# Shaping a helical minibinder against a YhcG N-terminal domain

The target is a YhcG N-terminal domain-containing protein from the FCB group of bacteria, possibly just one domain of it: MAKEKNIQSINNSLFNELSQLIQQSQSQFVIQANSSLTTLFWHIGTRINKEILQSKRAEYAKQIVSTVSTQLKAKYGRNFELRNLRRMMQFAEQFTDIETIIPLAKHLSWSHFVELLPLKNQEAKLFYAHAAANHALGIRDLRKQISTKTFERTDIANSQNTSNHPAIHNNFKDPYFWDFLGLPPYS

The starting design is a 68-residue minibinder: HMTEEEREKRFRYLIKRIKELNEKFAKSGADLHKAFENGDDEKFAKNYKALAYYAEEHQKALEELASL

Co-folded model of the target and the binder:
Amino acid sequence: MAKEKNIQSINNSLFNELSQLIQQSQSQFVIQANSSLTTLFWHIGTRINKEILQSKRAEYAKQIVSTVSTQLKAKYGRNFELRNLRRMMQFAEQFTDIETIIPLAKHLSWSHFVELLPLKNQEAKLFYAHAAANHALGIRDLRKQISTKTFERTDIANSQNTSNHPAIHNNFKDPYFWDFLGLPPYS
Amino acid sequence: HMTEEEREKRFRYLIKRIKELNEKFAKSGADLHKAFENGDDEKFAKNYKALAYYAEEHQKALEELASL
Repeated sequence: MAKEKNIQSINNSLFNELSQLIQQSQSQFVIQANSSLTTLFWHIGTRINKEILQSKRAEYAKQIVSTVSTQLKAKYGRNFELRNLRRMMQFAEQFTDIETIIPLAKHLSWSHFVELLPLKNQEAKLFYAHAAANHALGIRDLRKQISTKTFERTDIANSQNTSNHPAIHNNFKDPYFWDFLGLPPYS
Repeated sequence: HMTEEEREKRFRYLIKRIKELNEKFAKSGADLHKAFENGDDEKFAKNYKALAYYAEEHQKALEELASL
């Protein structure tokens, strides 16, 4: 009894230390992956928007986006499907300052930003982005807050004081991240 | 079946490798963005594939670590 209890206590301490090291490594990797993927998509959207603005021709705009999609999708996969390229363009148009994006991208996946794109109110967009980052909201919870109009019902100064830790390993389920790697998504 | 000494040695190796993969991923991410801005298609493709490789190796290392 006492010998087994001492062995179990030692194993629990080792397990806690190893679990902490694993969680720290996963957290650092997810931050880097989210930041890299989202920032890349922002740059791609910015570059396409700039090219279209300089041409000032609508037919050229349709052609260049379609051409870029076909070439990038063939080489790099489904993340560069036409619909997602258009989302990158919207993203860069709606978030013109990369310095706003960098801190959010450490906690949000591309899917989170995709959910924010339809919002027309910029203050609401930032409110939901910060709420999702601060409370480690998954996509379902973010959609629920948007659909129930939490921004409109909440005193903005106090709405973000929930003490949830970020669920960083949950971002490994993001389909755009797995498409980026060329791996099948987790179910 | 591994000895306790072999298992501990493997744990230390995997933690070190995961740290190295994190560093390489970050560098290739920065190089990818720089290559995109410069229009360097060769460096862009190289770093895009490198990011995928480092992420896959990171996942394999985590899976092995969990199995020890």

The target site is mostly helical. It runs along one face from L14 to R47 and takes in Y76 and a stretch near the C-terminus that begins at F177. Greasy side chains such as F29, L40, F180 and L181 lie among polar ones such as S25, Q32 and S36.

All structures and binding effects described here are computed, and none has been measured in a lab. Each variant is built on, and compared with, the best design so far, called the working design. At first this is the starting sequence, which has no reliably predicted position on the target.

## Y48F + A52I

Y48F + A52I ranks worse than the start. Both substitutions make the binder's second helix greasier, one by removing a hydroxyl and the other by adding a branched side chain. The binder still has no dependable placement, so contacts cannot explain the drop, and the start remains the working design.

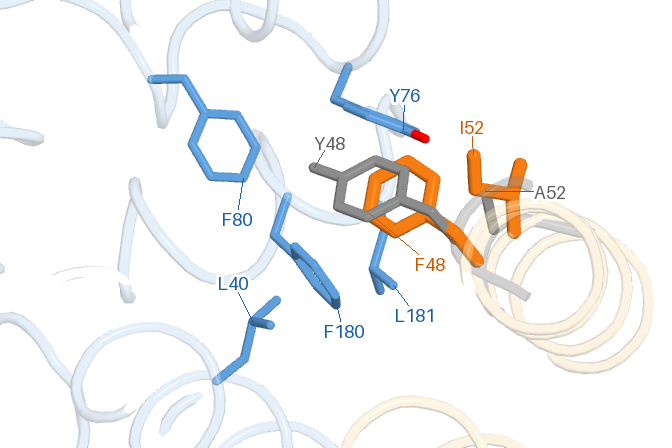
Y48F + A52I is shown with target L40, Y76, F80, F180 and L181, with old side chains in gray, new ones in orange and target residues in blue. The close-ups each come from a single predicted structure, whose polar contacts are dashed; the text follows the consensus of the predictions, so the two can differ.

## F36E + A45Y

This pair scores below the start. It trades an aromatic ring for a negative charge on the binder's first helix and adds a ring to the second. Docking stays uncertain, and neither change is kept.

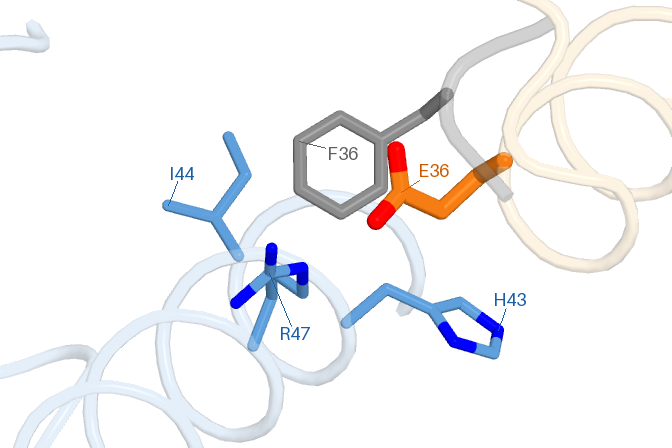
F36E is drawn with target H43, I44 and R47.

## L32W + F36Y

L32W + F36Y is predicted to be harmful. Both binder positions, a turn apart on the first helix, receive larger side chains that can donate hydrogen bonds. The extra bulk brings no trustworthy binding mode, and the pair is dropped.

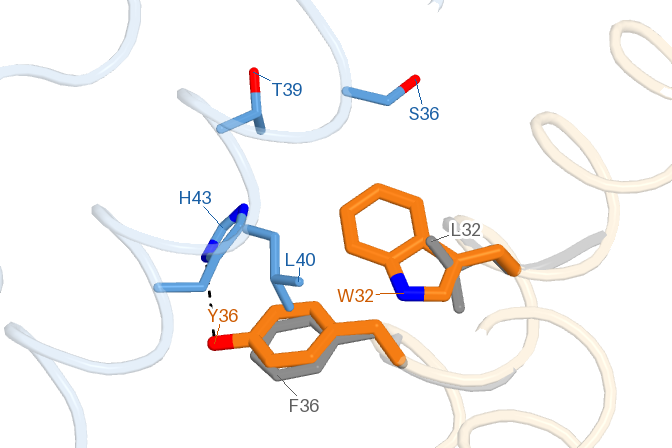
L32W + F36Y appears with target S36, T39, L40 and H43, with the old binder laid onto the new pose.

## H33Q + H58L

Replacing these two binder histidines is expected to hurt. Glutamine keeps position 33 on the first helix polar, while leucine removes side-chain hydrogen bonding at position 58 on the second. The model cannot settle on an interface, so both histidines stay.

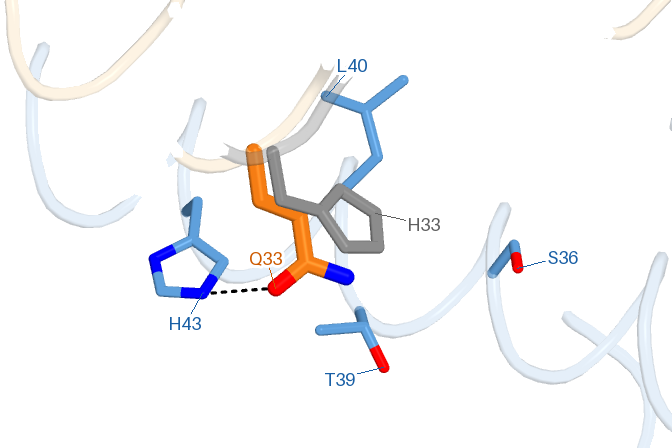
H33Q is shown with target S36, T39, L40 and H43.

## F25M + A45V

F25M + A45V also ranks worse. A flexible chain replaces a rigid ring on the binder's first helix, and the second gains valine, which suits helices less well than alanine. With no firm placement, the cause is unclear, and the variant is set aside.

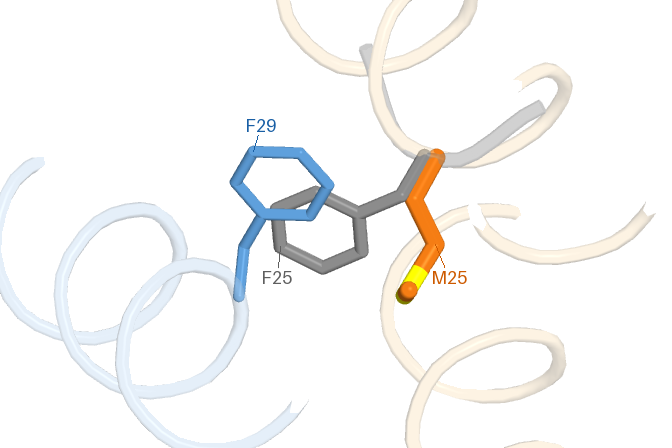
F25M is drawn with target F29, with the old binder overlaid on the new pose.

## N22L + A52F

Adding a hydrophobic side chain to each binder helix with N22L + A52F scores below the start. Such groups generally pay off when they fit against a partner, but no reliable fit emerges here. The working design is unchanged.

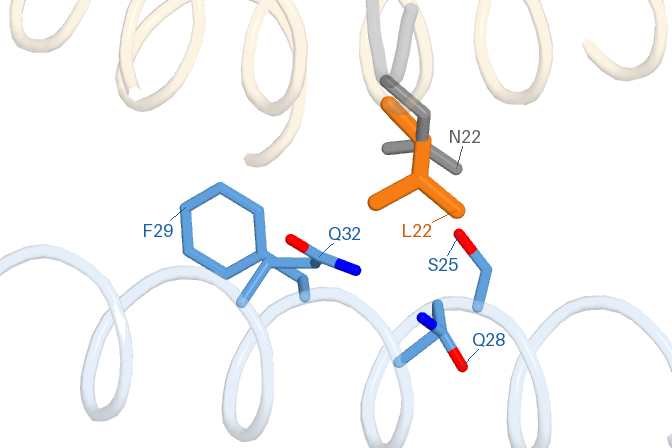
N22L appears with target S25, Q28, F29 and Q32.

## A45E + A52F

The prediction for A45E + A52F is that it hurts. Two alanines on the binder's second helix give way to an acid and a ring, and the complex remains unresolved. A52F has now appeared in two discarded variants, though never alone.

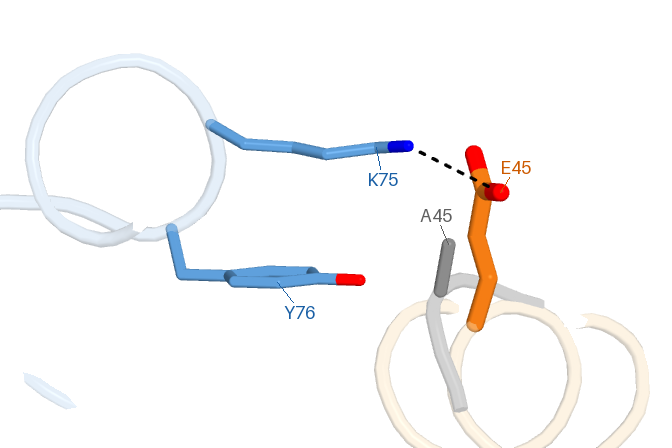
A45E is shown with target K75 and Y76.

## F36H + F44Y

This variant ranks worse than the start. It keeps a ring at both positions, near the turn between the binder's helices, but makes each more polar. There are no dependable contacts to interpret, and both phenylalanines are retained.

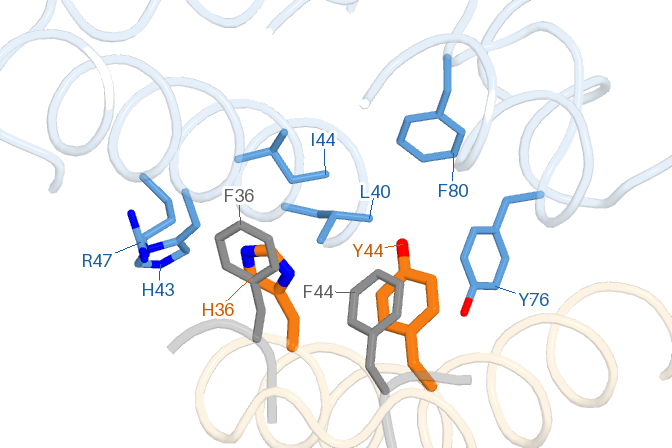
F36H + F44Y is drawn with target L40, H43, I44, R47, Y76 and F80.

## A50E + H58L

A50E + H58L is predicted to be harmful. The binder's second helix gains a charge at one spot and loses a polar ring at another. Its position on the target is still in doubt, so the start stays in place.

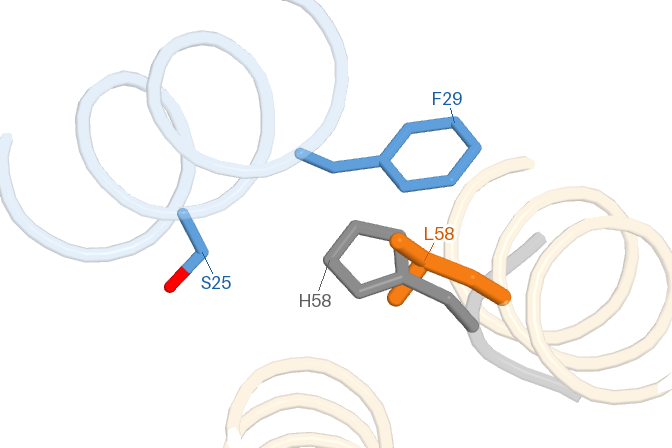
H58L appears with target S25 and F29.

## N22V + E37L

N22V + E37L scores above the start, and the binder now docks convincingly. On its first helix, V22 rests against target Q28 and F29, while L37 lies against target H43.

Both substitutions replace a polar side chain with a hydrophobic one, which plausibly makes this face easier to bury. That cannot be the whole story, since N22L was also hydrophobic and ranked worse alongside A52F. Neither substitution is tested alone, and together they become the working design.

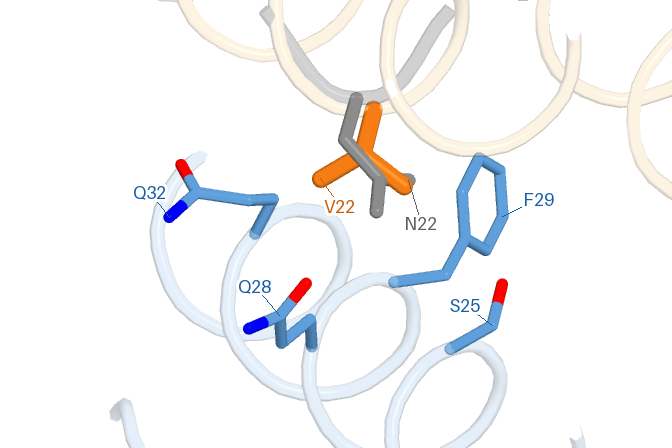
N22V is shown with target S25, Q28, F29 and Q32.

## F11G + F25A

Removing these two rings from the binder's first helix ranks far worse than the working design. F11 had leaned on target L18, and F25 had covered target F29, Q32 and A33. Without them, the binder no longer has a reliable position.

Alanine is probably too short to fill the space F25 leaves, and glycine may also loosen the helix. Either could contribute, and the variant is discarded.

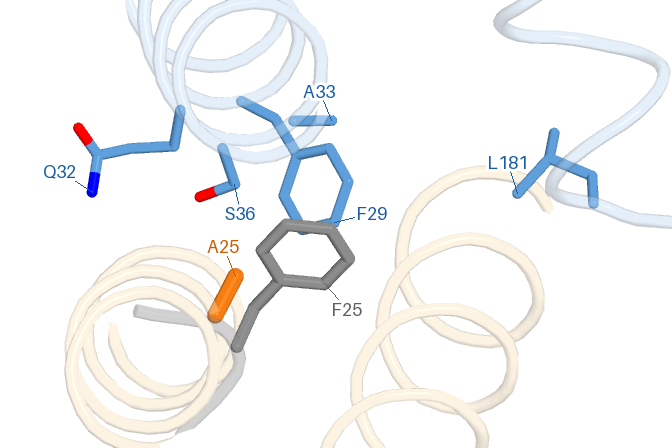
F25A is drawn with target F29, Q32, A33, S36 and L181.

## H33K + L51A

H33K + L51A is expected to hurt badly. In the working design, binder H33 hydrogen-bonds to the backbone of target S36 and nestles against S36, T39 and L40. Binder L51, on the second helix, touches target F180.

After the substitutions, the docking becomes uncertain. A long, charged lysine may fit poorly so close to the target's backbone, and alanine likely falls short of F180. Neither is carried forward.

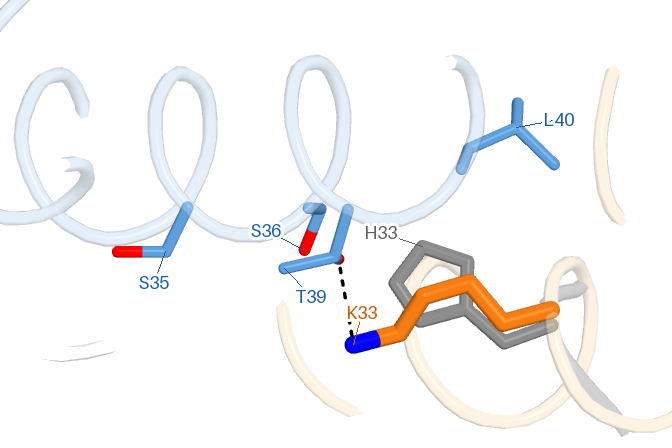
H33K appears with target S35, S36, T39 and L40.

## H33N + L51F

At the same two positions, H33N + L51F scores far above the working design. Binder N33 keeps the hydrogen bond to the target's S36 backbone, adds bonds to the L40 backbone and to T39, and still sits against T39 and L40. Where leucine met only target F180, binder F51 also reaches S36, F177 and L181.

The interface shifts elsewhere too. Binder F25 gains target F177, while binder A45 leaves target Y76 and binder Y48 leaves target F80.

Asparagine's short amide can both donate and accept hydrogen bonds, and it may fit here better than the longer glutamine or lysine. The ring at 51 appears to fill a hydrophobic patch more completely. The gain belongs to the pair, and both join the working design.

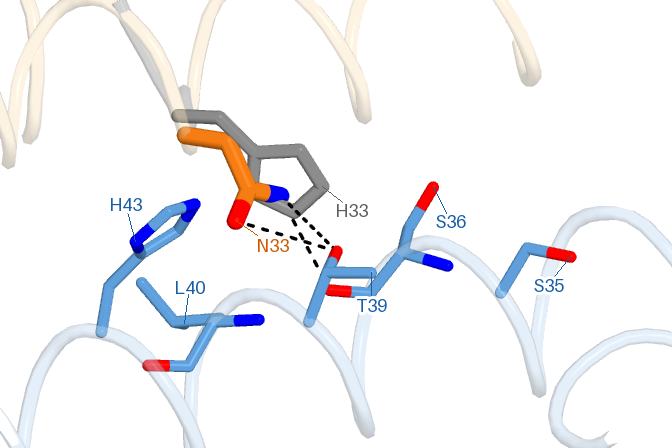
H33N is shown with target S35, S36, T39, L40 and H43.

## F11L + I15E

F11L + I15E is predicted to be helpful. Early in the binder's first helix, F11 had by now only grazed target L18, and L11 brushes both L14 and L18. Binder I15 had scarcely met target L21, whereas E15 settles against it. Binder I18 also picks up target S25.

Glutamate's carbon stem can lie on a leucine with its charged tip in water, so closer packing may account for the gain. However, E15 is near target E17, and like charges repel, so the contacts explain this only in part. Both substitutions are kept.

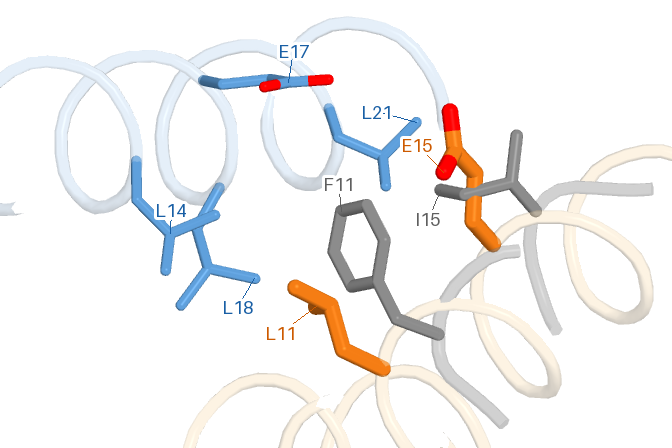
F11L + I15E is drawn with target L14, E17, L18 and L21.

## A26Y + L37S

A26Y + L37S ranks worse than the working design. On the binder's first helix, Y26 meets target Q32 just as alanine did, finding no new partner for its ring. S37 only skims target H43, which leucine had covered, and binder I18 loses target S25.

Reduced packing is a plausible cause, though the two substitutions cannot be separated. Neither is adopted.

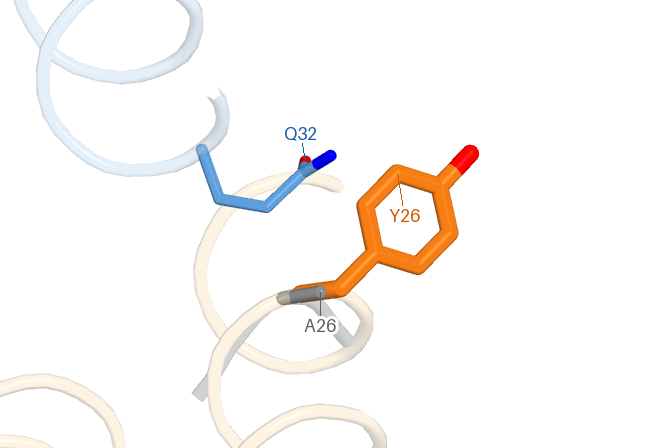
A26Y appears with target Q32.

## The final design

The best design carries F11L + I15E + N22V + H33N + E37L + L51F. It ranks far better than the start and has a confidently predicted interface.

Its sequence is: HMTEEEREKRLRYLEKRIKELVEKFAKSGADLNKAFLNGDDEKFAKNYKAFAYYAEEHQKALEELASL

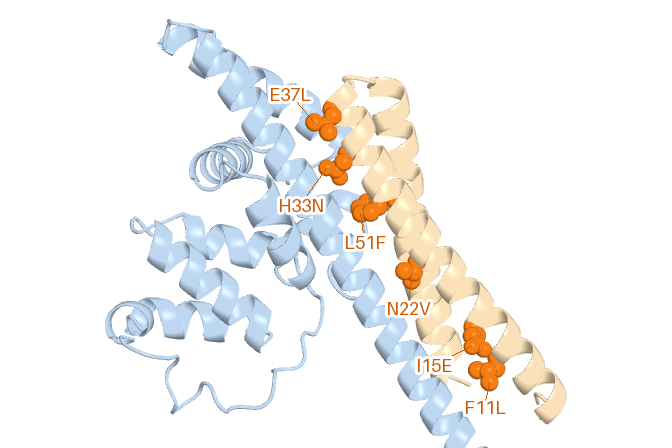
The whole final complex shows the target in pale blue, the binder in pale orange and the side chains that differ from the start as orange spheres.

## What this target wants from a binder

The predictions favor an aromatic center. Binder F25 covers target F29, Q32, A33 and F177, while binder F51 meets target S36, F177, F180 and L181. Beside them, binder Y48 lies against target Y76, F180 and L181 and hydrogen-bonds to the F180 backbone.

Toward the binder's turn, the models favor hydrophobic cover. Binder F36 spans target L40, H43, I44 and R47, binder F44 meets target L40 and Y76, and binder L37 rests on target H43. Farther along the first helix toward its start, a compact valine at 22 suits target Q28, and L11 and E15 are favored as a pair at the edge.

The favored polar anchors are a short amide at binder position 33, bonding to the target backbone at S36 and L40, and binder H58, bonding to target S25.

The predictions argue against cutting binder positions 11, 25, 37 or 51 down to tiny side chains, against lysine at 33, and against more polar replacements for F36. Extra bulk at 26, 32, 45 or 52 never comes with a gain either. Every substitution was tested with a partner, and many before the binder had a reliable placement, so these are leanings that single substitutions would need to confirm.